The target is a carrier domain-containing protein from Leptospira, possibly just one domain of it.

Target sequence: MNETSLMDLRQEIGELVSRVIREGNGREVLVPQDVRLVQQGYLDSISFVNLILIIQEKYNISIDISDLQEDNFGSVSEISNFVLMSKRSQEDPTGKDRFGEN

Starting nanobody, numbered sequentially along the chain: QVQLQESGGGLVQSGGSLRLSCAASRNIRILSSVGWYRQAPGNQRELVASITSGGSTNYVDSVKGRFTISRDIAENTVYLQMNSLNPEDTAVYYCKGEIDISFIDAAYWGKGTQVTVSS

In silico complex, binder last:
Amino acid sequence: MNETSLMDLRQEIGELVSRVIREGNGREVLVPQDVRLVQQGYLDSISFVNLILIIQEKYNISIDISDLQEDNFGSVSEISNFVLMSKRSQEDPTGKDRFGEN
Amino acid sequence: QVQLQESGGGLVQSGGSLRLSCAASRNIRILSSVGWYRQAPGNQRELVASITSGGSTNYVDSVKGRFTISRDIAENTVYLQMNSLNPEDTAVYYCKGEIDISFIDAAYWGKGTQVTVSS
Repeated sequence: MNETSLMDLRQEIGELVSRVIREGNGREVLVPQDVRLVQQGYLDSISFVNLILIIQEKYNISIDISDLQEDNFGSVSEISNFVLMSKRSQEDPTGKDRFGEN
Repeated sequence: QVQLQESGGGLVQSGGSLRLSCAASRNIRILSSVGWYRQAPGNQRELVASITSGGSTNYVDSVKGRFTISRDIAENTVYLQMNSLNPEDTAVYYCKGEIDISFIDAAYWGKGTQVTVSS
């Protein structure tokens, strides 16, 4: 895993989360990397889904209901890991079982 | 933001058929289920049919054998094929998308499409 790429993703996704919060309630919030975004009240369910859709479009990745696990999407750090792994699967399709591409 | 838009409603004679469409603005694969509901004047909104992300379907007894729910993932659309319509099927039909998982509970409703079955 490229540490520099993951650090860039964490920064970008942290800013996206802050933007979604600001658009929803006008607050400027620094979002710690490991807070539980929904469970600790940073985002409600609708805002969280909106964030997921923005991420899907921004990073050109496909997110299914089965991907929406708390371990993948509970915090900025976990979302960043998911995005990085999703991008790497697209760049190296070997072993990717989503569509069986070779 | 997920948006749902119904179409295909209208006036039809008893015994006729209609196909309702529910077009989603975003990838429907993030929805845990999509359902069709209906509401006649003076009545509560009731479930008609639903389809889960895994493809399992459910129908209320009054429409079994007459209505079929299906989806086209590539088109982000869920359909309700309604055959053998009778006046008791007259209602506004609404599409509902749900995300119901351990840490997320969200629902999205369309604006509805009128179905009128004349005797």

All structures and outcomes here were predicted by a model, and none has been tested experimentally.

Round 1 applied I30G/L31V to CDR1 of the starting design, the first reference, and predicted affinity decreased sharply. Binder Ile30 had rested against target Leu53 and Asp64, while binder Leu31 only grazed target Ile65. The variant could not be placed reliably. Glycine removes the side chain and loosens the backbone, so it may have cost the loop an anchor.

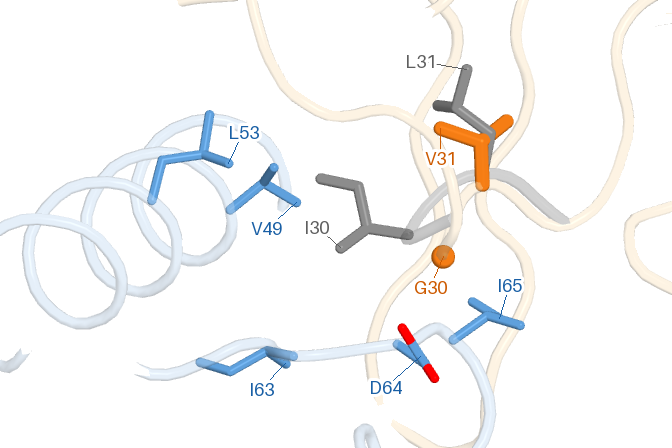
I30G/L31V overlaid on the reference pose near target Leu53, Asp64 and Ile65, with old side chains gray, new ones orange and target residues blue. These views use one predicted model apiece and draw its polar contacts as dashes; some don't hold up in repeat predictions, and the text doesn't count them.

In round 2, N27Y/I30F ranked worse. The binder's new Phe30 reached further than isoleucine, adding target Val49, Ile52, Ile63 and Leu68. However, binder Tyr27 gave up asparagine's hydrogen bond to the target's Ile63 backbone and leaned on target Leu53, which binder Arg26 stopped touching. The tyrosine may have crowded its neighbor.

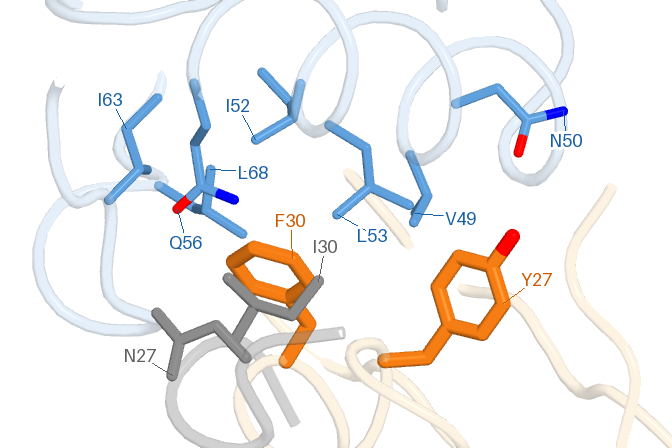
N27Y/I30F beside target Val49, Ile52, Leu53 and Ile63.

I30F/V34M, in round 3, was predicted to boost binding and became the reference. Binder Phe30 again spread over the target's hydrophobic patch, now including Ile65, and the backbone of binder Asn27 hydrogen-bonded to target Gln56. Neither valine nor methionine at binder position 34 made steady contact. The broad aromatic ring is the likelier source of the gain, though an indirect effect of methionine remains possible.

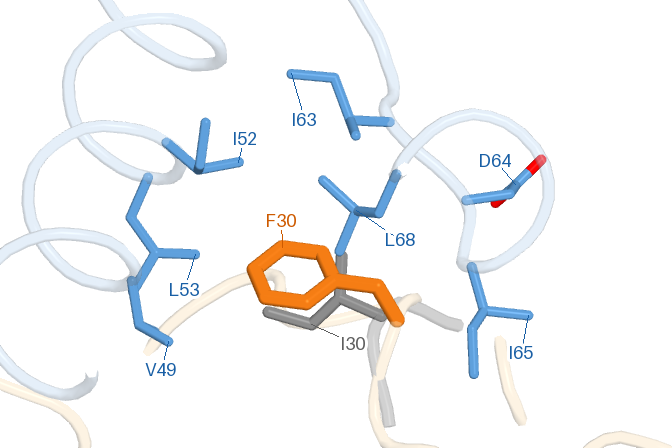
I30F among target Val49, Ile52, Leu53, Ile63, Ile65 and Leu68.

Round 4 tried R26K/I104M, which was predicted to be deleterious. Binder Lys26 still lay against target Leu53 but lost arginine's salt bridge to target Glu57. In CDR3, binder Met104 touched target Ser45 and Phe48 just as isoleucine had. This points to the salt bridge, which lysine's shorter reach may not support.

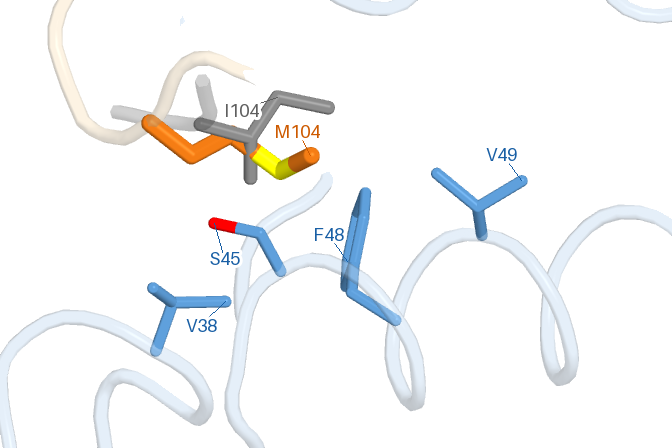
I104M beside target Val38, Ser45, Phe48 and Val49.

With N27D/Y108R in round 5, the design ranked far worse. Binder Asp27 hydrogen-bonded to target Ser62 in place of the backbone bond to target Gln56. Binder Tyr108 had covered target Ile46, which arginine hardly reached, and binder Phe30 slipped off target Asp64 and Ile65. Trading an aromatic ring for a charge beside a hydrophobic residue probably hurt, as might adding an acid near the target's acidic groups.

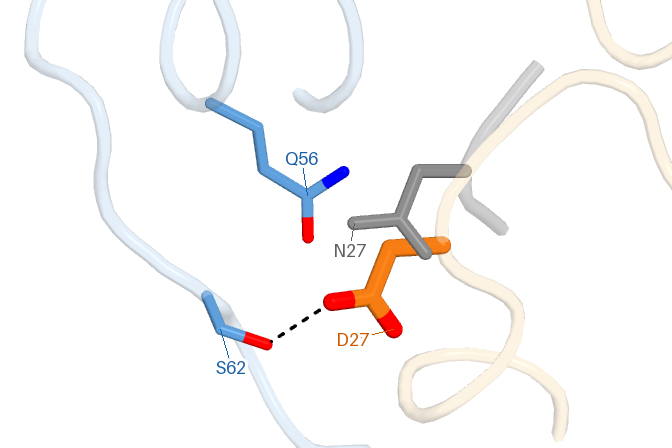
N27D with target Gln56 and Ser62.

Predicted affinity decreased with R29K/F30I in round 6. Binder Lys29 touched target Asp64 and made a backbone hydrogen bond to target Ile65, but lacked arginine's salt bridge to Asp64. Binder Ile30 kept target Leu53, Ile63 and Asp64 while losing Val49, Ile52, Ile65 and Leu68. Either the lost charge pair or the reduced hydrophobic cover could account for the drop.

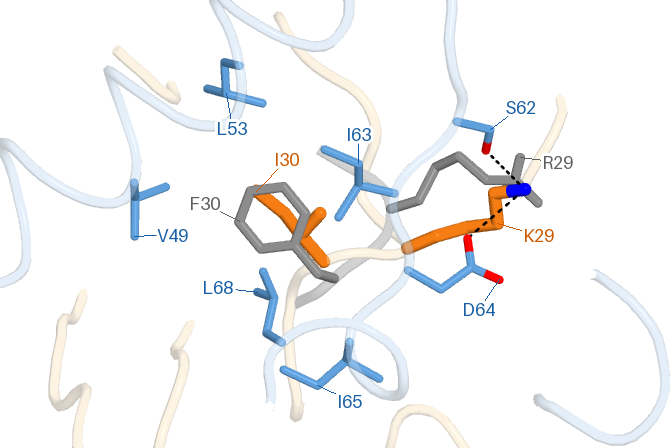
R29K/F30I near target Val49, Leu53, Asp64, Ile65 and Leu68.

Round 7 introduced R26K/F30H and ranked worse. Binder Lys26 held neither target Glu57 nor Leu53. Binder His30 left the patch that phenylalanine had occupied and merely brushed target Asp64 and Ser66. Histidine is smaller and more polar, which suggests that a ring alone does not suit this oily surface.

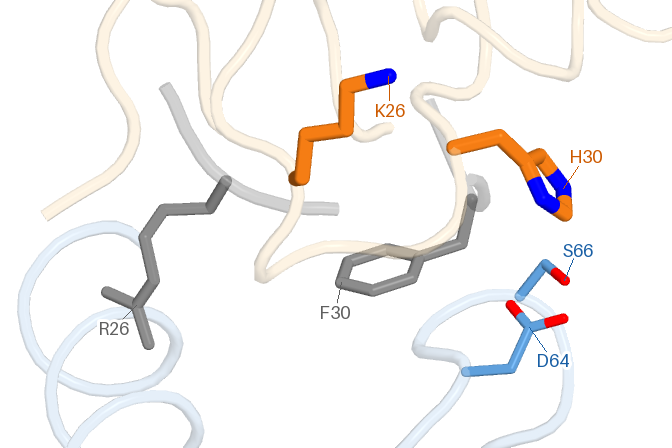
R26K/F30H near target Asp64 and Ser66, with the reference binder overlaid on the variant's pose.

The CDR3 edits of round 8, I101T/D105G, were predicted to be neutral, and the reference stayed. Binder Thr101 kept only a faint hold on target Ile65 and Leu68, where isoleucine had packed. Binder Gly105 preserved the hydrogen bond to target Ser45, since that bond used the binder's backbone. Neither original side chain appeared essential, unless the edits offset each other.

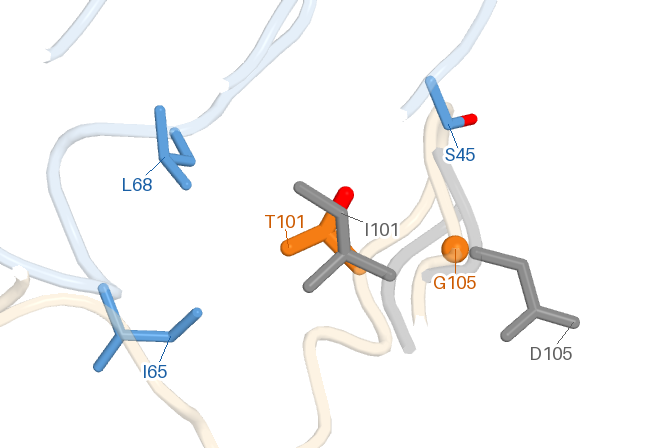
I101T/D105G beside target Ser45, Ile65 and Leu68.

In round 9, I99F/I104E was predicted to diminish binding. Binder Phe99 extended beyond isoleucine's contact with target Val49 to Phe48, Ile52 and Leu68, while binder Phe30 lost target Ile65 and Leu68. The rings may have competed for the same patch. Binder Glu104 gained a hydrogen bond to target Ser45 and touched Val38 but left Phe48, plausibly because a charge suits that aromatic surface poorly.

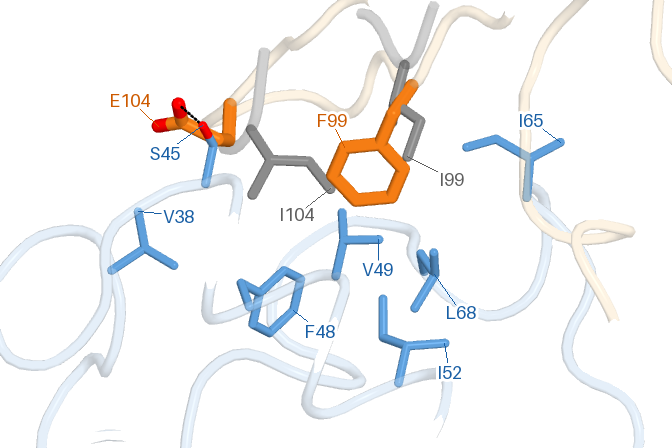
I99F/I104E among target Val38, Ser45, Phe48, Val49, Ile52 and Leu68.

Round 10 brought I99L/I101V, which ranked better and became the reference. Binder Leu99 shifted from target Val49 to Leu68, while the shorter binder Val101 released Leu68 and kept Ile65. Binder Asn27 also gained packing against target Gln56 and a hydrogen bond to Ser62, though these had appeared in round 9 too. Leucine may have fitted beside binder Phe30 more comfortably than a second ring, but the contacts did not clearly explain the gain.

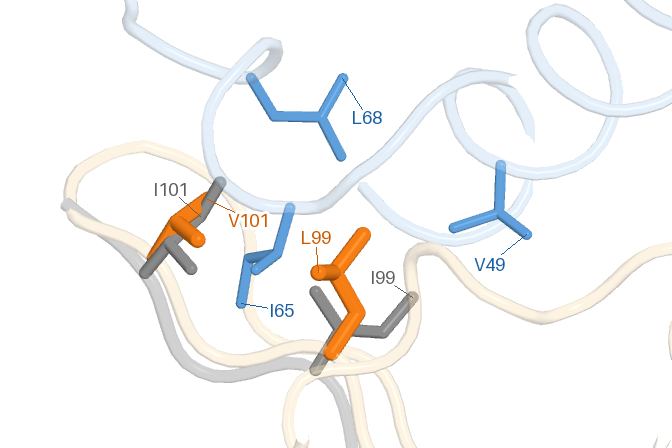
I99L/I101V with target Val49, Ile65 and Leu68.

V101I/F103L, in round 11, was predicted to be beneficial and was carried forward as the reference. Restoring binder Ile101 recovered target Leu68 alongside Ile65. Binder Phe103 had spanned target Val38, Phe48, Leu68, Gln69 and Glu70, whereas leucine settled against Val38 and Gln39. The smaller residue may have let CDR3 sit more easily, and the design improved despite its narrower footprint at that position.

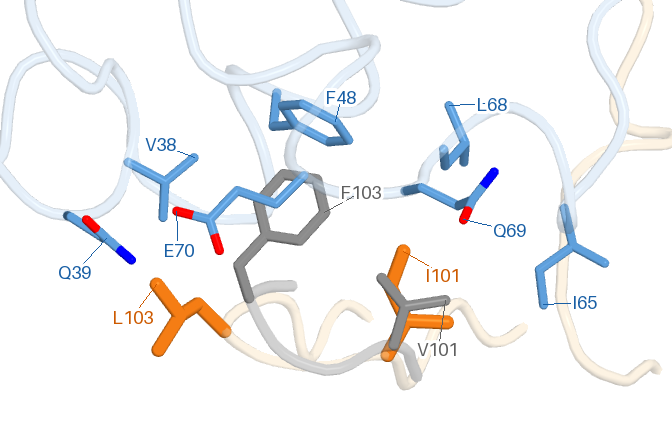
V101I/F103L near target Val38, Gln39, Phe48, Ile65 and Leu68.

Round 12 tested S32L/Y108P, and predicted affinity decreased steeply. Binder Ser32 had scarcely touched target Ile65, while binder Tyr108 had covered target Ile46 and Val49. No dependable pose emerged. Proline removes the aromatic ring and constrains the backbone, so it may have distorted the end of CDR3, though leucine's added bulk could also have interfered.

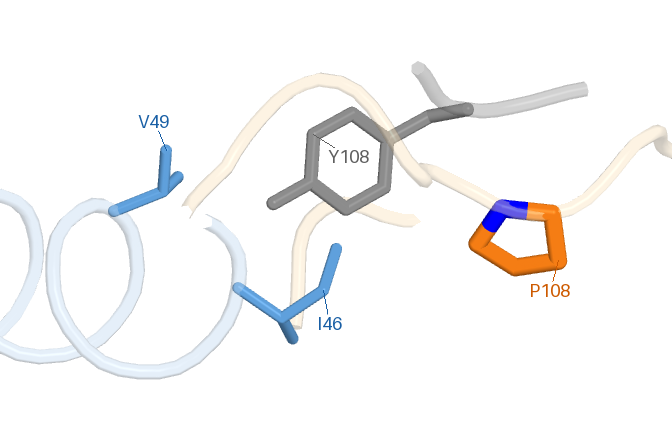
Y108P overlaid on the reference pose beside target Ile46 and Val49.

In round 13, R26I/R29Y ranked much worse. Binder Arg26 and Arg29 had formed salt bridges with target Glu57 and Asp64, respectively, while their long side chains lay against neighboring target residues. The model found no convincing placement for the variant. Neither replacement carries a positive charge, so CDR1 probably lost its electrostatic grip.

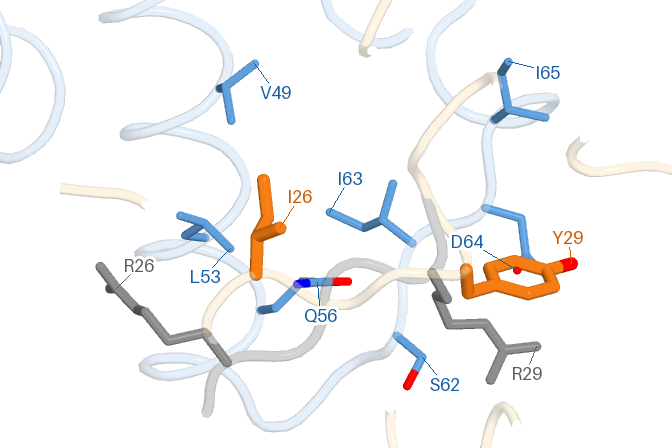
R26I/R29Y overlaid on the reference pose near target Leu53, Ser62, Ile63 and Asp64.

R26L/A106S, in round 14, was predicted to diminish binding greatly. Binder Ala106 had touched target Ser45, and serine is a modest change there. Leucine at binder position 26 could in principle pack against target Leu53 but cannot pair with Glu57. The pose was again uncertain, leaving the missing charge a likely but unproven cause.

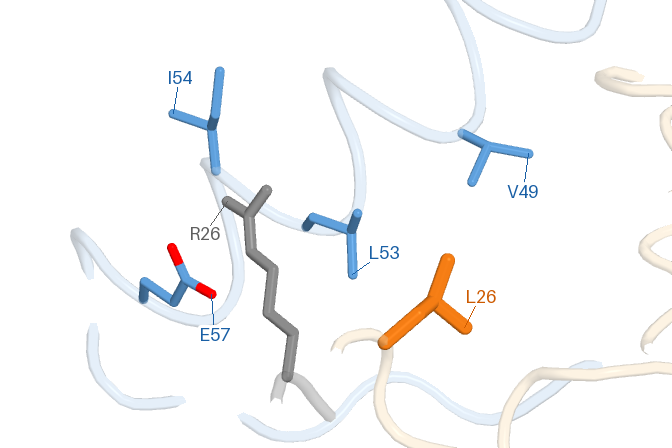
R26L overlaid on the reference pose near target Leu53, Ile54 and Glu57.

The edits of round 15, R26G/S53N, were predicted to be strongly deleterious. Binder Gly26 made no lasting contact, forfeiting both target Leu53 and Glu57. In CDR2, binder Asn53 skimmed target Ile65 just as serine had. With so little change there, the loss of arginine was the more plausible explanation.

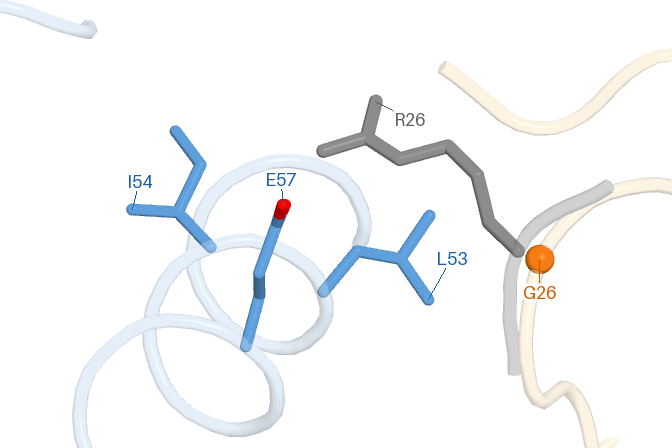
R26G beside target Leu53, Ile54 and Glu57.

With F30L/Y108F in round 16, the design ranked far worse. Binder Leu30 retained target Ile52, Ile63 and Leu68 but lost Val49, Leu53, Gln56 and Asp64, and the hydrogen bonds of binder Asn27 rearranged. Binder Phe108 kept tyrosine's contacts with target Ile46 and Val49. Leucine was probably too small for the patch, although a role for the tyrosine hydroxyl could not be excluded.

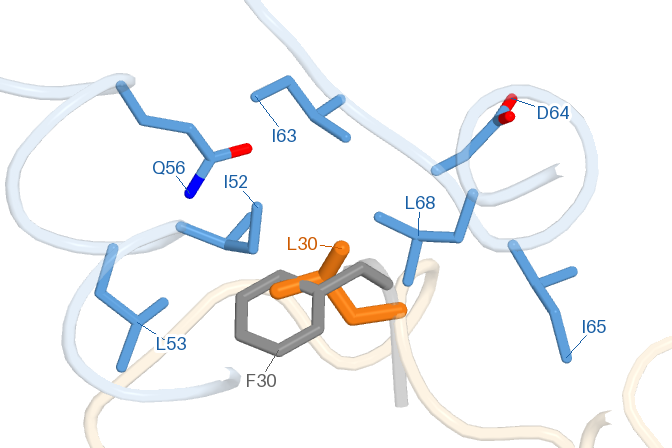
F30L among target Ile52, Leu53, Gln56, Ile63, Asp64 and Leu68.

The best design overall came from round 11 and carried I30F/V34M/I99L/F103L. It ranked far better than the start, and its interface was predicted with confidence.

Final sequence: QVQLQESGGGLVQSGGSLRLSCAASRNIRFLSSMGWYRQAPGNQRELVASITSGGSTNYVDSVKGRFTISRDIAENTVYLQMNSLNPEDTAVYYCKGELDISLIDAAYWGKGTQVTVSS

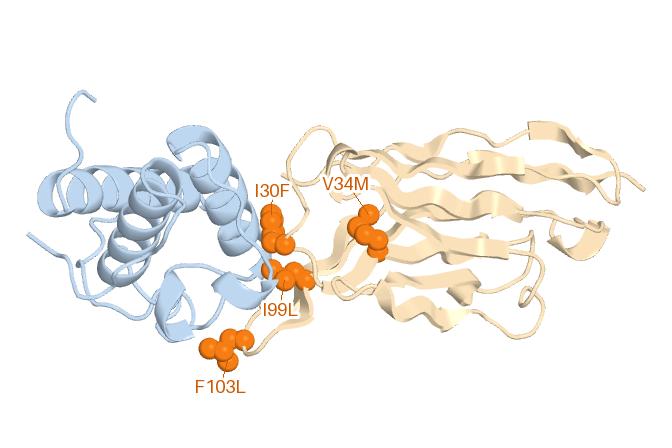
The final complex, with the target pale blue, the binder pale orange and side chains that differ from the start as orange spheres.

For this target, the predictions favor a hydrophobic center flanked by positive charges, though edits always came in pairs and individual roles are inferred. In CDR1, they favor phenylalanine at binder position 30 to cover target Val49, Ile52, Leu53, Ile63 and Leu68. They also favor arginines at binder positions 26 and 29 to pair with target Glu57 and Asp64, and asparagine at binder position 27 for hydrogen bonds to target Gln56 and Ser62.

In CDR3, the predictions favor medium aliphatic side chains: binder Leu99 and Ile101 against target Ile65 and Leu68, binder Leu103 against target Val38 and Gln39, and binder Ile104 against target Val38, Ser45 and Phe48. Binder Tyr108 covers target Ile46 and Val49, while binder position 105 appears to need only its backbone. The predictions argue against replacing either arginine, even with lysine, against smaller or polar residues at binder position 30, and against giving up binder Tyr108. They also discourage extra bulk at binder positions 27 and 99, and acids at 27 and 104.